Substitutions in a nanobody directed at a phage-related protein

The target was a phage-related protein from Enterobacterales.

Target sequence: MVIKDIDWRGSSLKDLRDFPTDARKRAGYELEQIQHGLPPTQWKSVSDWGAGVVEIKLDVFAGTFRVIYLAKFDEAIYILHCFAKKKQQTSPKDISIIKSRYAQIVRERHRRENEKGCY

Starting nanobody (the binder, numbered sequentially): EVQLVESGGGLVQPGRSLTLSCAASGFTIGNNVSTWYRQAPGKQRELVAFIFGGRINYADSVKGRFTISRDNAKNSIYLQMNSLRPEDTALYYCAAAGRVAPGSNEYMLYWGQGTQVTVSS

All structures and binding changes reported here were predicted computationally, and none was observed in an experiment.

Taken as a pair, p.Asn57Trp + p.Glu106Arg were predicted to disfavor binding, and the starting design remained the running best. Binder Asn57, in the CDR2 loop, had rested against target Met1, while Glu106 in CDR3 had formed a hydrogen bond with target Gln42 and a salt bridge with target Lys57. The mutant could not be placed reliably, but a positive arginine facing that lysine was a plausible liability.

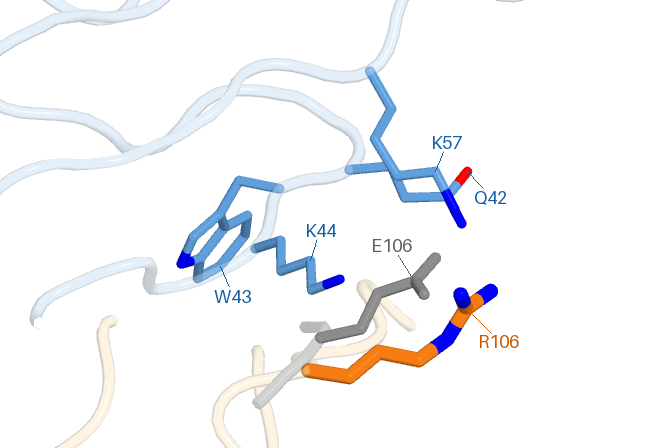
Substitution p.Glu106Arg laid onto the earlier design's pose, with the old side chain gray, the new one orange and target Gln42, Trp43, Lys44 and Lys57 blue. These views use one predicted model apiece and draw its polar contacts as dashes; the description keeps to bonds found in a majority of the models.

Introducing p.Tyr107Met left the predicted affinity about the same, and the substitution was not retained. At this CDR3 position, methionine preserved both the backbone hydrogen bond and the packing with target Trp43, suggesting that a long, flexible side chain could stand in for the ring. Hydrogen bonds from binder Tyr37 to target Gln33 and from binder Asn105 to target Ser45 disappeared without an evident net cost.

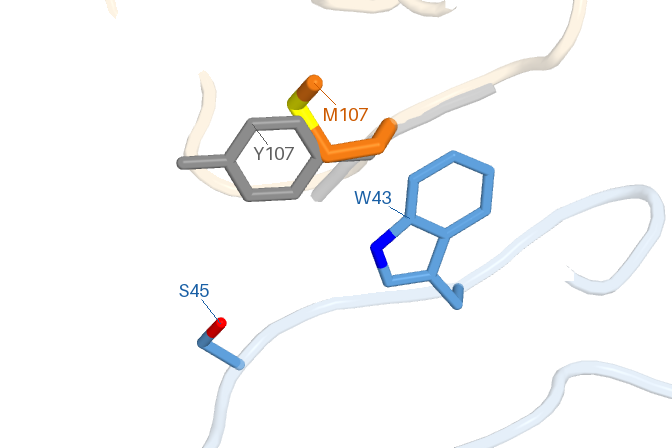
Substitution p.Tyr107Met with target Trp43 and Ser45.

After p.Thr35His + p.Glu106Leu, the computed affinity was lower, and the mutant was set aside. Binder Thr35 in CDR1 had only grazed target Leu38, so Glu106 had more contacts to lose. No dependable binding geometry emerged, although a leucine side chain could supply neither the hydrogen bond to target Gln42 nor the charge pairing with target Lys57.

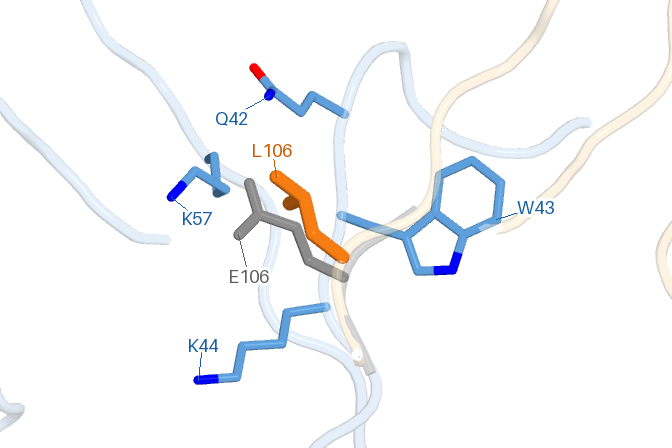
Substitution p.Glu106Leu with target Gln42, Trp43, Lys44 and Lys57.

Taken together, p.Phe52Glu + p.Met108Arg were predicted to favor binding strongly, and this mutant became the running best. The contacts did not explain the gain. Binder position 52 in CDR2 had no stable target partner before or after, and position 108 in CDR3 remained at the fringe of target Thr41, Gln42 and Trp43. Binder framework residue Tyr37 also lost its hydrogen bond to target Gln33. Both substitutions exchanged a hydrophobic side chain for a charged one, and their contributions could not be separated.

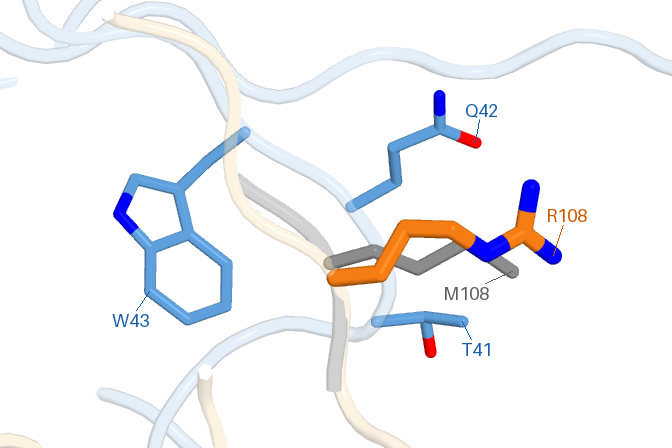
Substitution p.Met108Arg with target Thr41, Gln42 and Trp43.

Introducing p.Val33Lys + p.Phe50Leu into the running best decreased its predicted affinity, and neither was kept. In CDR1, Lys33 retained valine's contact with target Pro39 and added a hydrogen bond to the backbone of target Gly37. In CDR2, Phe50 had lain against target Met1 and Leu38, whereas leucine reached only Met1. The lost hydrophobic contact may have outweighed the new bond.

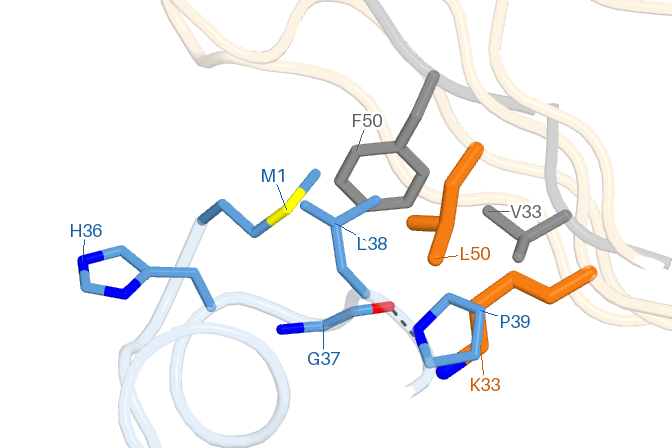
Substitutions p.Val33Lys + p.Phe50Leu with target Met1, Gly37, Leu38 and Pro39.

After p.Ala97Val + p.Asn105Asp, both in CDR3, the modelled affinity was much lower, and the running best stood. Binder Ala97 had contacted target Trp43, while Asn105 had lain along target Lys44 and bonded to the backbone of target Ser45 through both its main chain and its side chain. Aspartate lacks asparagine's side-chain hydrogen-bond donor, a possible cause, but the mutant's placement was too uncertain to show what had changed.

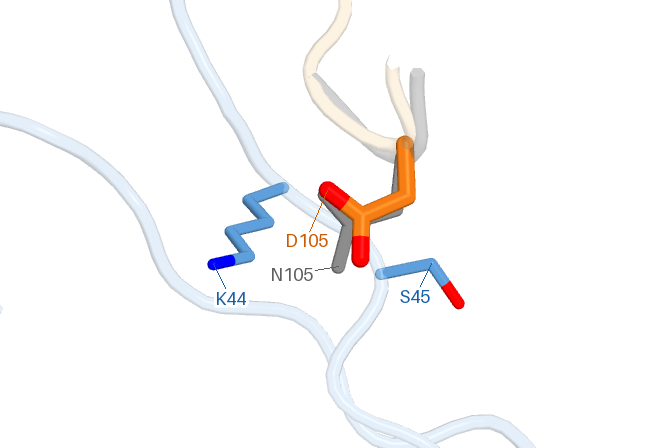
Substitution p.Asn105Asp with target Lys44 and Ser45.

In combination, p.Phe50Val + p.Arg108Ala appeared to disfavor binding in the prediction and were dropped. Binder Val50 kept contact with target Met1 but lost Leu38, as leucine had, again suggesting that the ring's reach mattered. Binder Ala108, like the arginine it replaced, only skimmed target Thr41 to Trp43, although a cost from removing the charge could not be excluded.

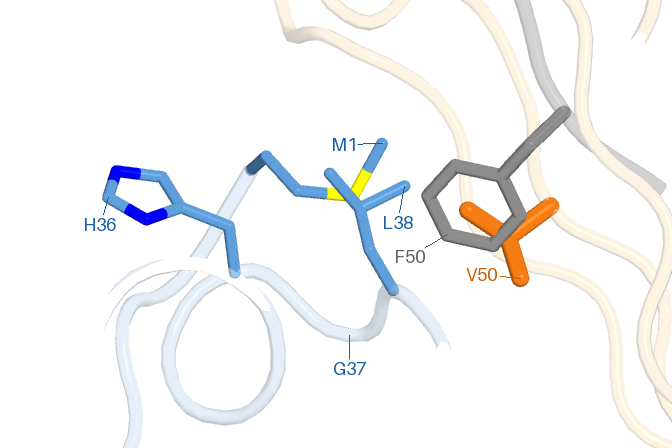
Substitution p.Phe50Val with target Met1, His36, Gly37 and Leu38.

Introducing p.Thr35Leu + p.Ala97Val increased the predicted affinity, and both were carried forward. Where binder Thr35 had merely brushed target Leu38, leucine settled against target Pro39. Binder Val97 also reached Pro39 while preserving the contact with target Trp43. Fuller hydrophobic coverage of the proline ring probably outweighed the loss of a contact between binder framework Leu47 and target Met1. The result also made Asp105 the likelier cause of the earlier decline involving Val97.

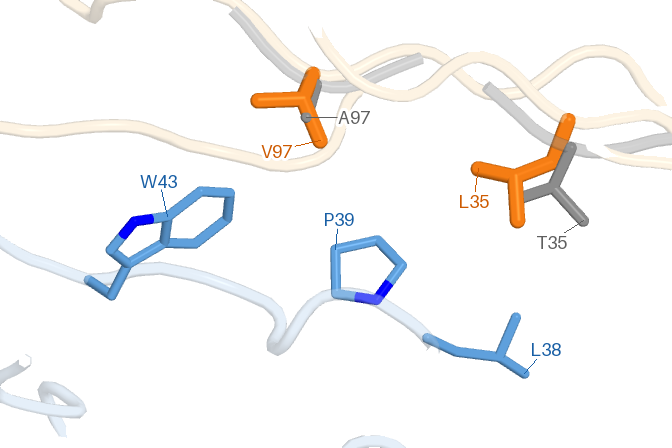
Substitutions p.Thr35Leu + p.Ala97Val with target Leu38, Pro39 and Trp43.

After p.Glu106Met + p.Arg108Ser, the computed affinity was far lower, and the pair was discarded. Binder Met106 lay against target Gln42, Trp43 and Lys44 but lacked glutamate's hydrogen bond and salt bridge. Binder Arg108, which by this stage bonded to target Gln42, gave way to a serine that bonded to the target Thr41 backbone. Binder Tyr37 regained its bond to target Gln33, but Leu35 lost target Pro39 and Asn105 lost its bonds to target Ser45. Nonpolar contact seemed a poor exchange for the polar network.

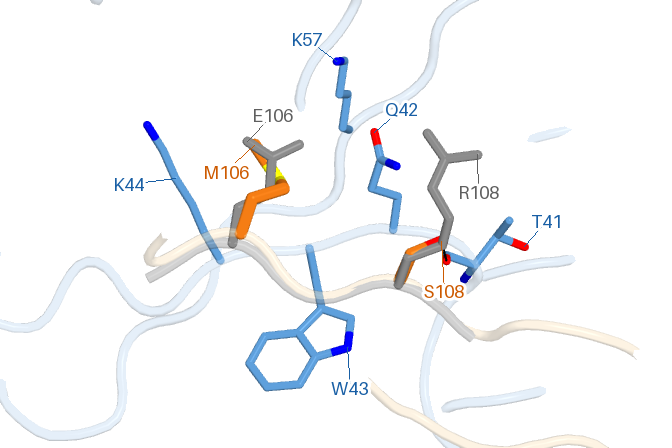
Substitutions p.Glu106Met + p.Arg108Ser with target Thr41 to Lys44 and Lys57.

Taken on its own, p.Val33Phe was predicted to favor binding, and it joined the running best. Binder Val33 had contacted only target Pro39, whereas phenylalanine spanned both Leu38 and Pro39. The gain could be assigned to this one substitution, and most likely arose because the broad ring covered more of the nonpolar surface of that target loop.

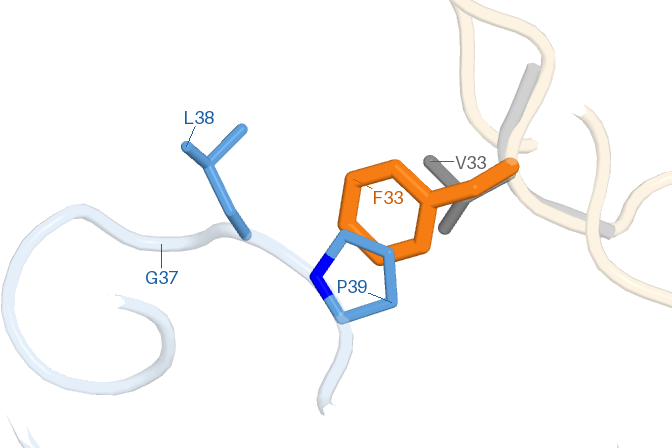
Substitution p.Val33Phe with target Gly37, Leu38 and Pro39.

Introducing p.Arg55Ser + p.Asn105Trp sharply decreased the predicted affinity, so neither was adopted. Binder position 55 in CDR2 lost only a marginal contact with target Gly37. Binder Trp105 kept the main-chain bond with target Ser45, but not asparagine's side-chain bond or its contact with target Lys44. The nanobody also shifted on the target, perhaps because the bulky indole fitted poorly where a small amide had been.

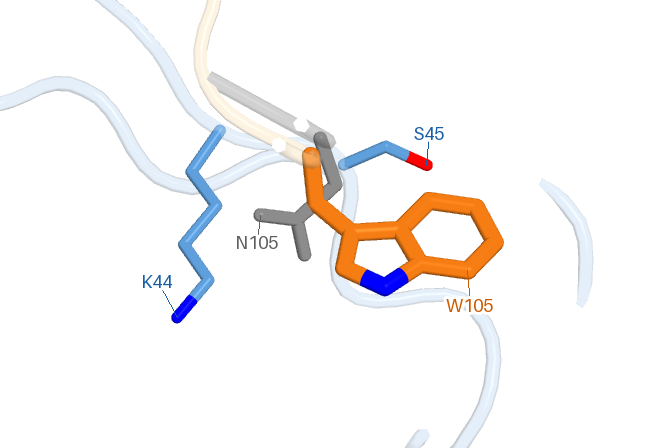
Substitution p.Asn105Trp with target Lys44 and Ser45.

After p.Phe33Val + p.Tyr107Leu, the modelled affinity was much lower, and the running best was unchanged. The restored binder Val33 lost target Leu38 and scarcely reached Pro39. Binder Leu107 retained tyrosine's backbone bond and packing with target Trp43, and binder Val100 gained contact with target Gln42. However, binder Asn105 lost its main-chain bond to target Ser45 and Leu109 its packing against target Thr41. A disturbed CDR3 may thus have compounded the removal of Phe33.

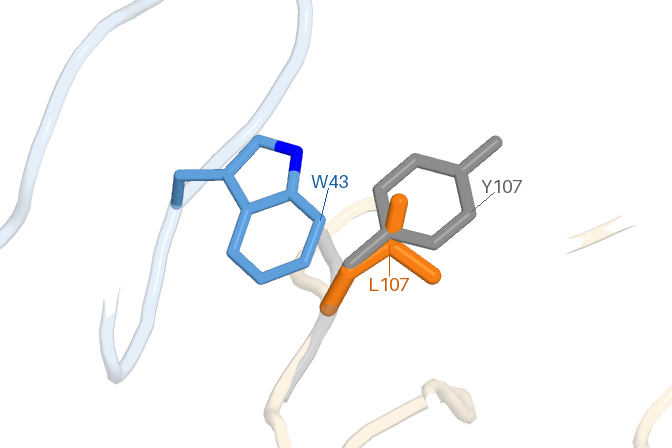
Substitution p.Tyr107Leu with target Trp43.

Taken together, p.Asn105His + p.Tyr107Ile were predicted to disfavor binding strongly and were not retained. Binder His105 made only glancing contact with target Trp43 and Lys44 and formed none of asparagine's bonds to Ser45. Binder Ile107 preserved the interactions with target Trp43. New packing of binder Glu106 against target Lys44, and of binder Arg108 against target Gln42, apparently did not compensate.

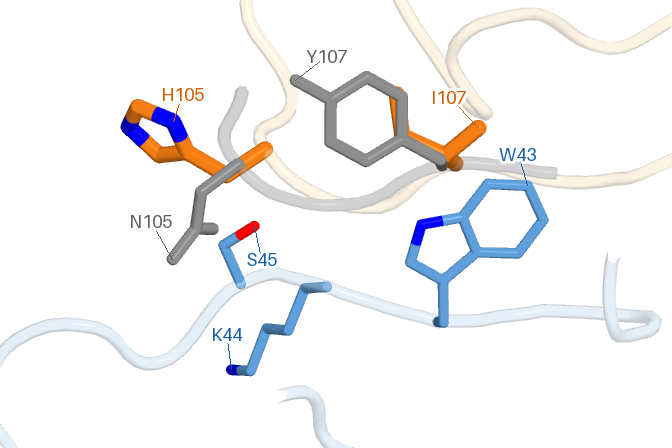
Substitutions p.Asn105His + p.Tyr107Ile with target Trp43, Lys44 and Ser45.

Introducing p.Phe50Ile + p.Asn105Gln decreased the computed affinity, and the mutant was set aside. Binder Ile50 only grazed target Gly37 and Leu38, where phenylalanine had sat against Leu38. Binder Gln105 maintained the contact with target Lys44 and the main-chain bond with Ser45, but lost the side-chain bond. Its extra methylene group may have carried the amide out of position.

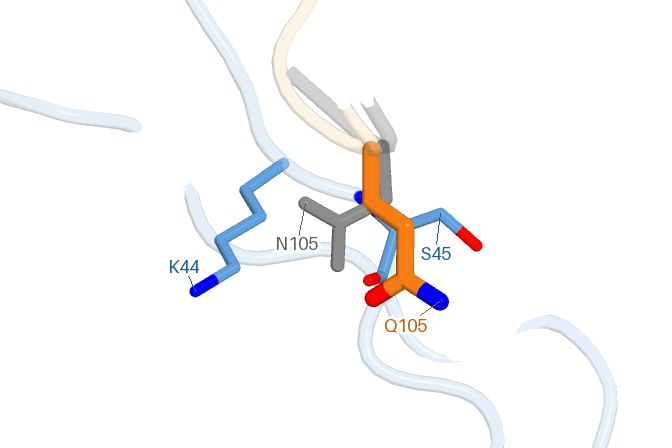
Substitution p.Asn105Gln with target Lys44 and Ser45.

After p.Phe50Tyr + p.Glu106Ile, the predicted affinity was far lower, and neither was kept. Binder Tyr50 preserved the ring's contact with target Leu38. Binder Ile106 touched target Gln42, Lys44 and Lys57 without glutamate's hydrogen bond or salt bridge. Position 106 was therefore the more probable source of the decline, although the tyrosine was not tested separately.

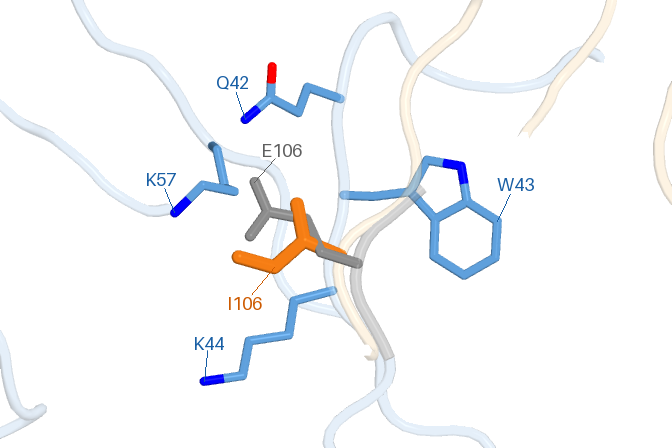
Substitution p.Glu106Ile with target Gln42, Trp43, Lys44 and Lys57.

As a pair, p.Phe33Arg + p.Tyr107Trp were predicted to disfavor binding markedly and were dropped. Binder Arg33 kept target Pro39 and bonded to the target Gly37 backbone, but neither it nor binder Phe50 now covered target Leu38. Binder Trp107 maintained the interactions with target Trp43, and Glu106 added packing against target Gln42, while Asn105 lost its bonds to target Ser45. As in the Lys33 mutant, a new polar contact did not seem to repay lost coverage of Leu38.

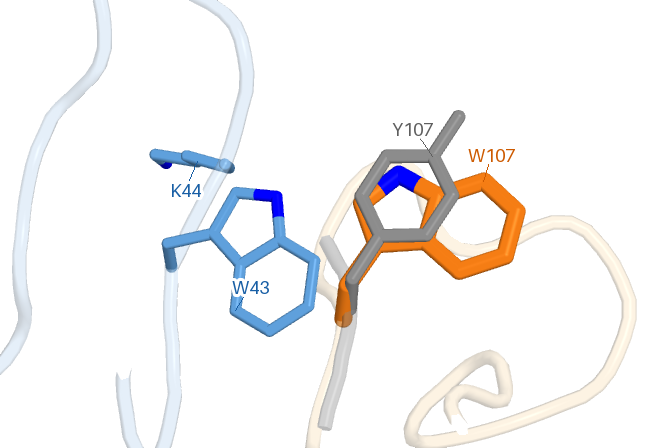
Substitution p.Tyr107Trp with target Trp43 and Lys44.

Introducing p.Val97Ile + p.Tyr107Asn greatly decreased the modelled affinity, and the running best stood. Binder Ile97 retained target Pro39 but lost Trp43, possibly because it was too large to sit as valine had. Binder Asn107 kept the backbone bond and packing with target Trp43. Its neighbors changed more: Asn105 lost its bonds to target Ser45, and the packing of Glu106 moved from target Lys57 to Lys44.

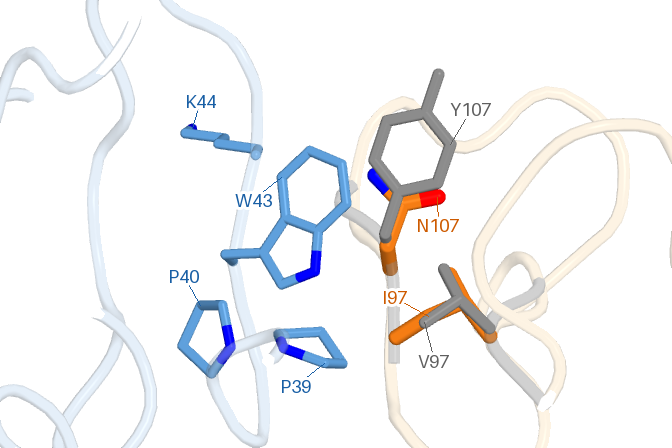
Substitutions p.Val97Ile + p.Tyr107Asn with target Pro39, Pro40, Trp43 and Lys44.

The best design overall carried p.Val33Phe + p.Thr35Leu + p.Phe52Glu + p.Ala97Val + p.Met108Arg. It was predicted to bind far better than the starting nanobody, and its interface was modelled with confidence.

Final sequence: EVQLVESGGGLVQPGRSLTLSCAASGFTIGNNFSLWYRQAPGKQRELVAFIEGGRINYADSVKGRFTISRDNAKNSIYLQMNSLRPEDTALYYCAAVGRVAPGSNEYRLYWGQGTQVTVSS

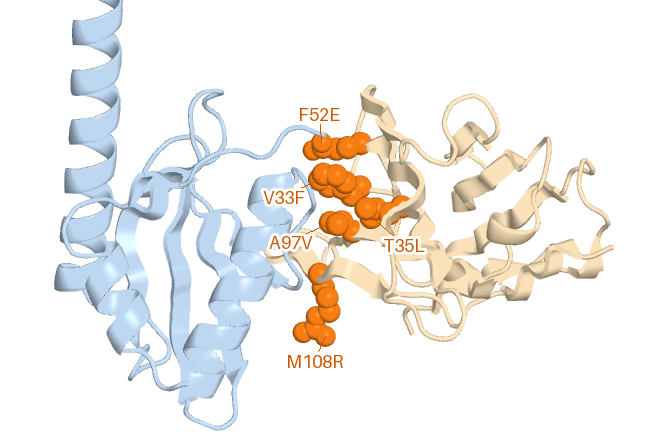
The final complex, with the target pale blue, the binder pale orange and the side chains that differ from the start shown as orange spheres.

Overall, the predictions favored hydrophobic coverage of the target loop at Leu38 and Pro39. Binder Phe33 spanned both residues, Leu47 and Phe50 met Leu38, and Leu35, Val97 and Leu109 gathered around Pro39, with Val97 also reaching target Trp43. They further favored a CDR3 paired backbone to backbone with the adjoining target segment, matching binder Asn105, Tyr107 and Leu109 to target Ser45, Trp43 and Thr41, respectively. Along this stretch the preferred binder side chains were a short amide at 105, a glutamate at 106 facing target Gln42 and Lys57, and tyrosine at 107, where methionine was tolerated. Binder Glu52 and Arg108 were favored jointly, for reasons the contacts left unclear.

The predictions argued against aliphatic replacements for binder Phe50, positive residues at 33, isoleucine at 97, the other replacements tried at 107, and removal of Asn105, Glu106 or Arg108. These cautions all came from paired substitutions, and were best supported at positions 50, 105 and 106, where several different replacements each accompanied weaker predicted binding.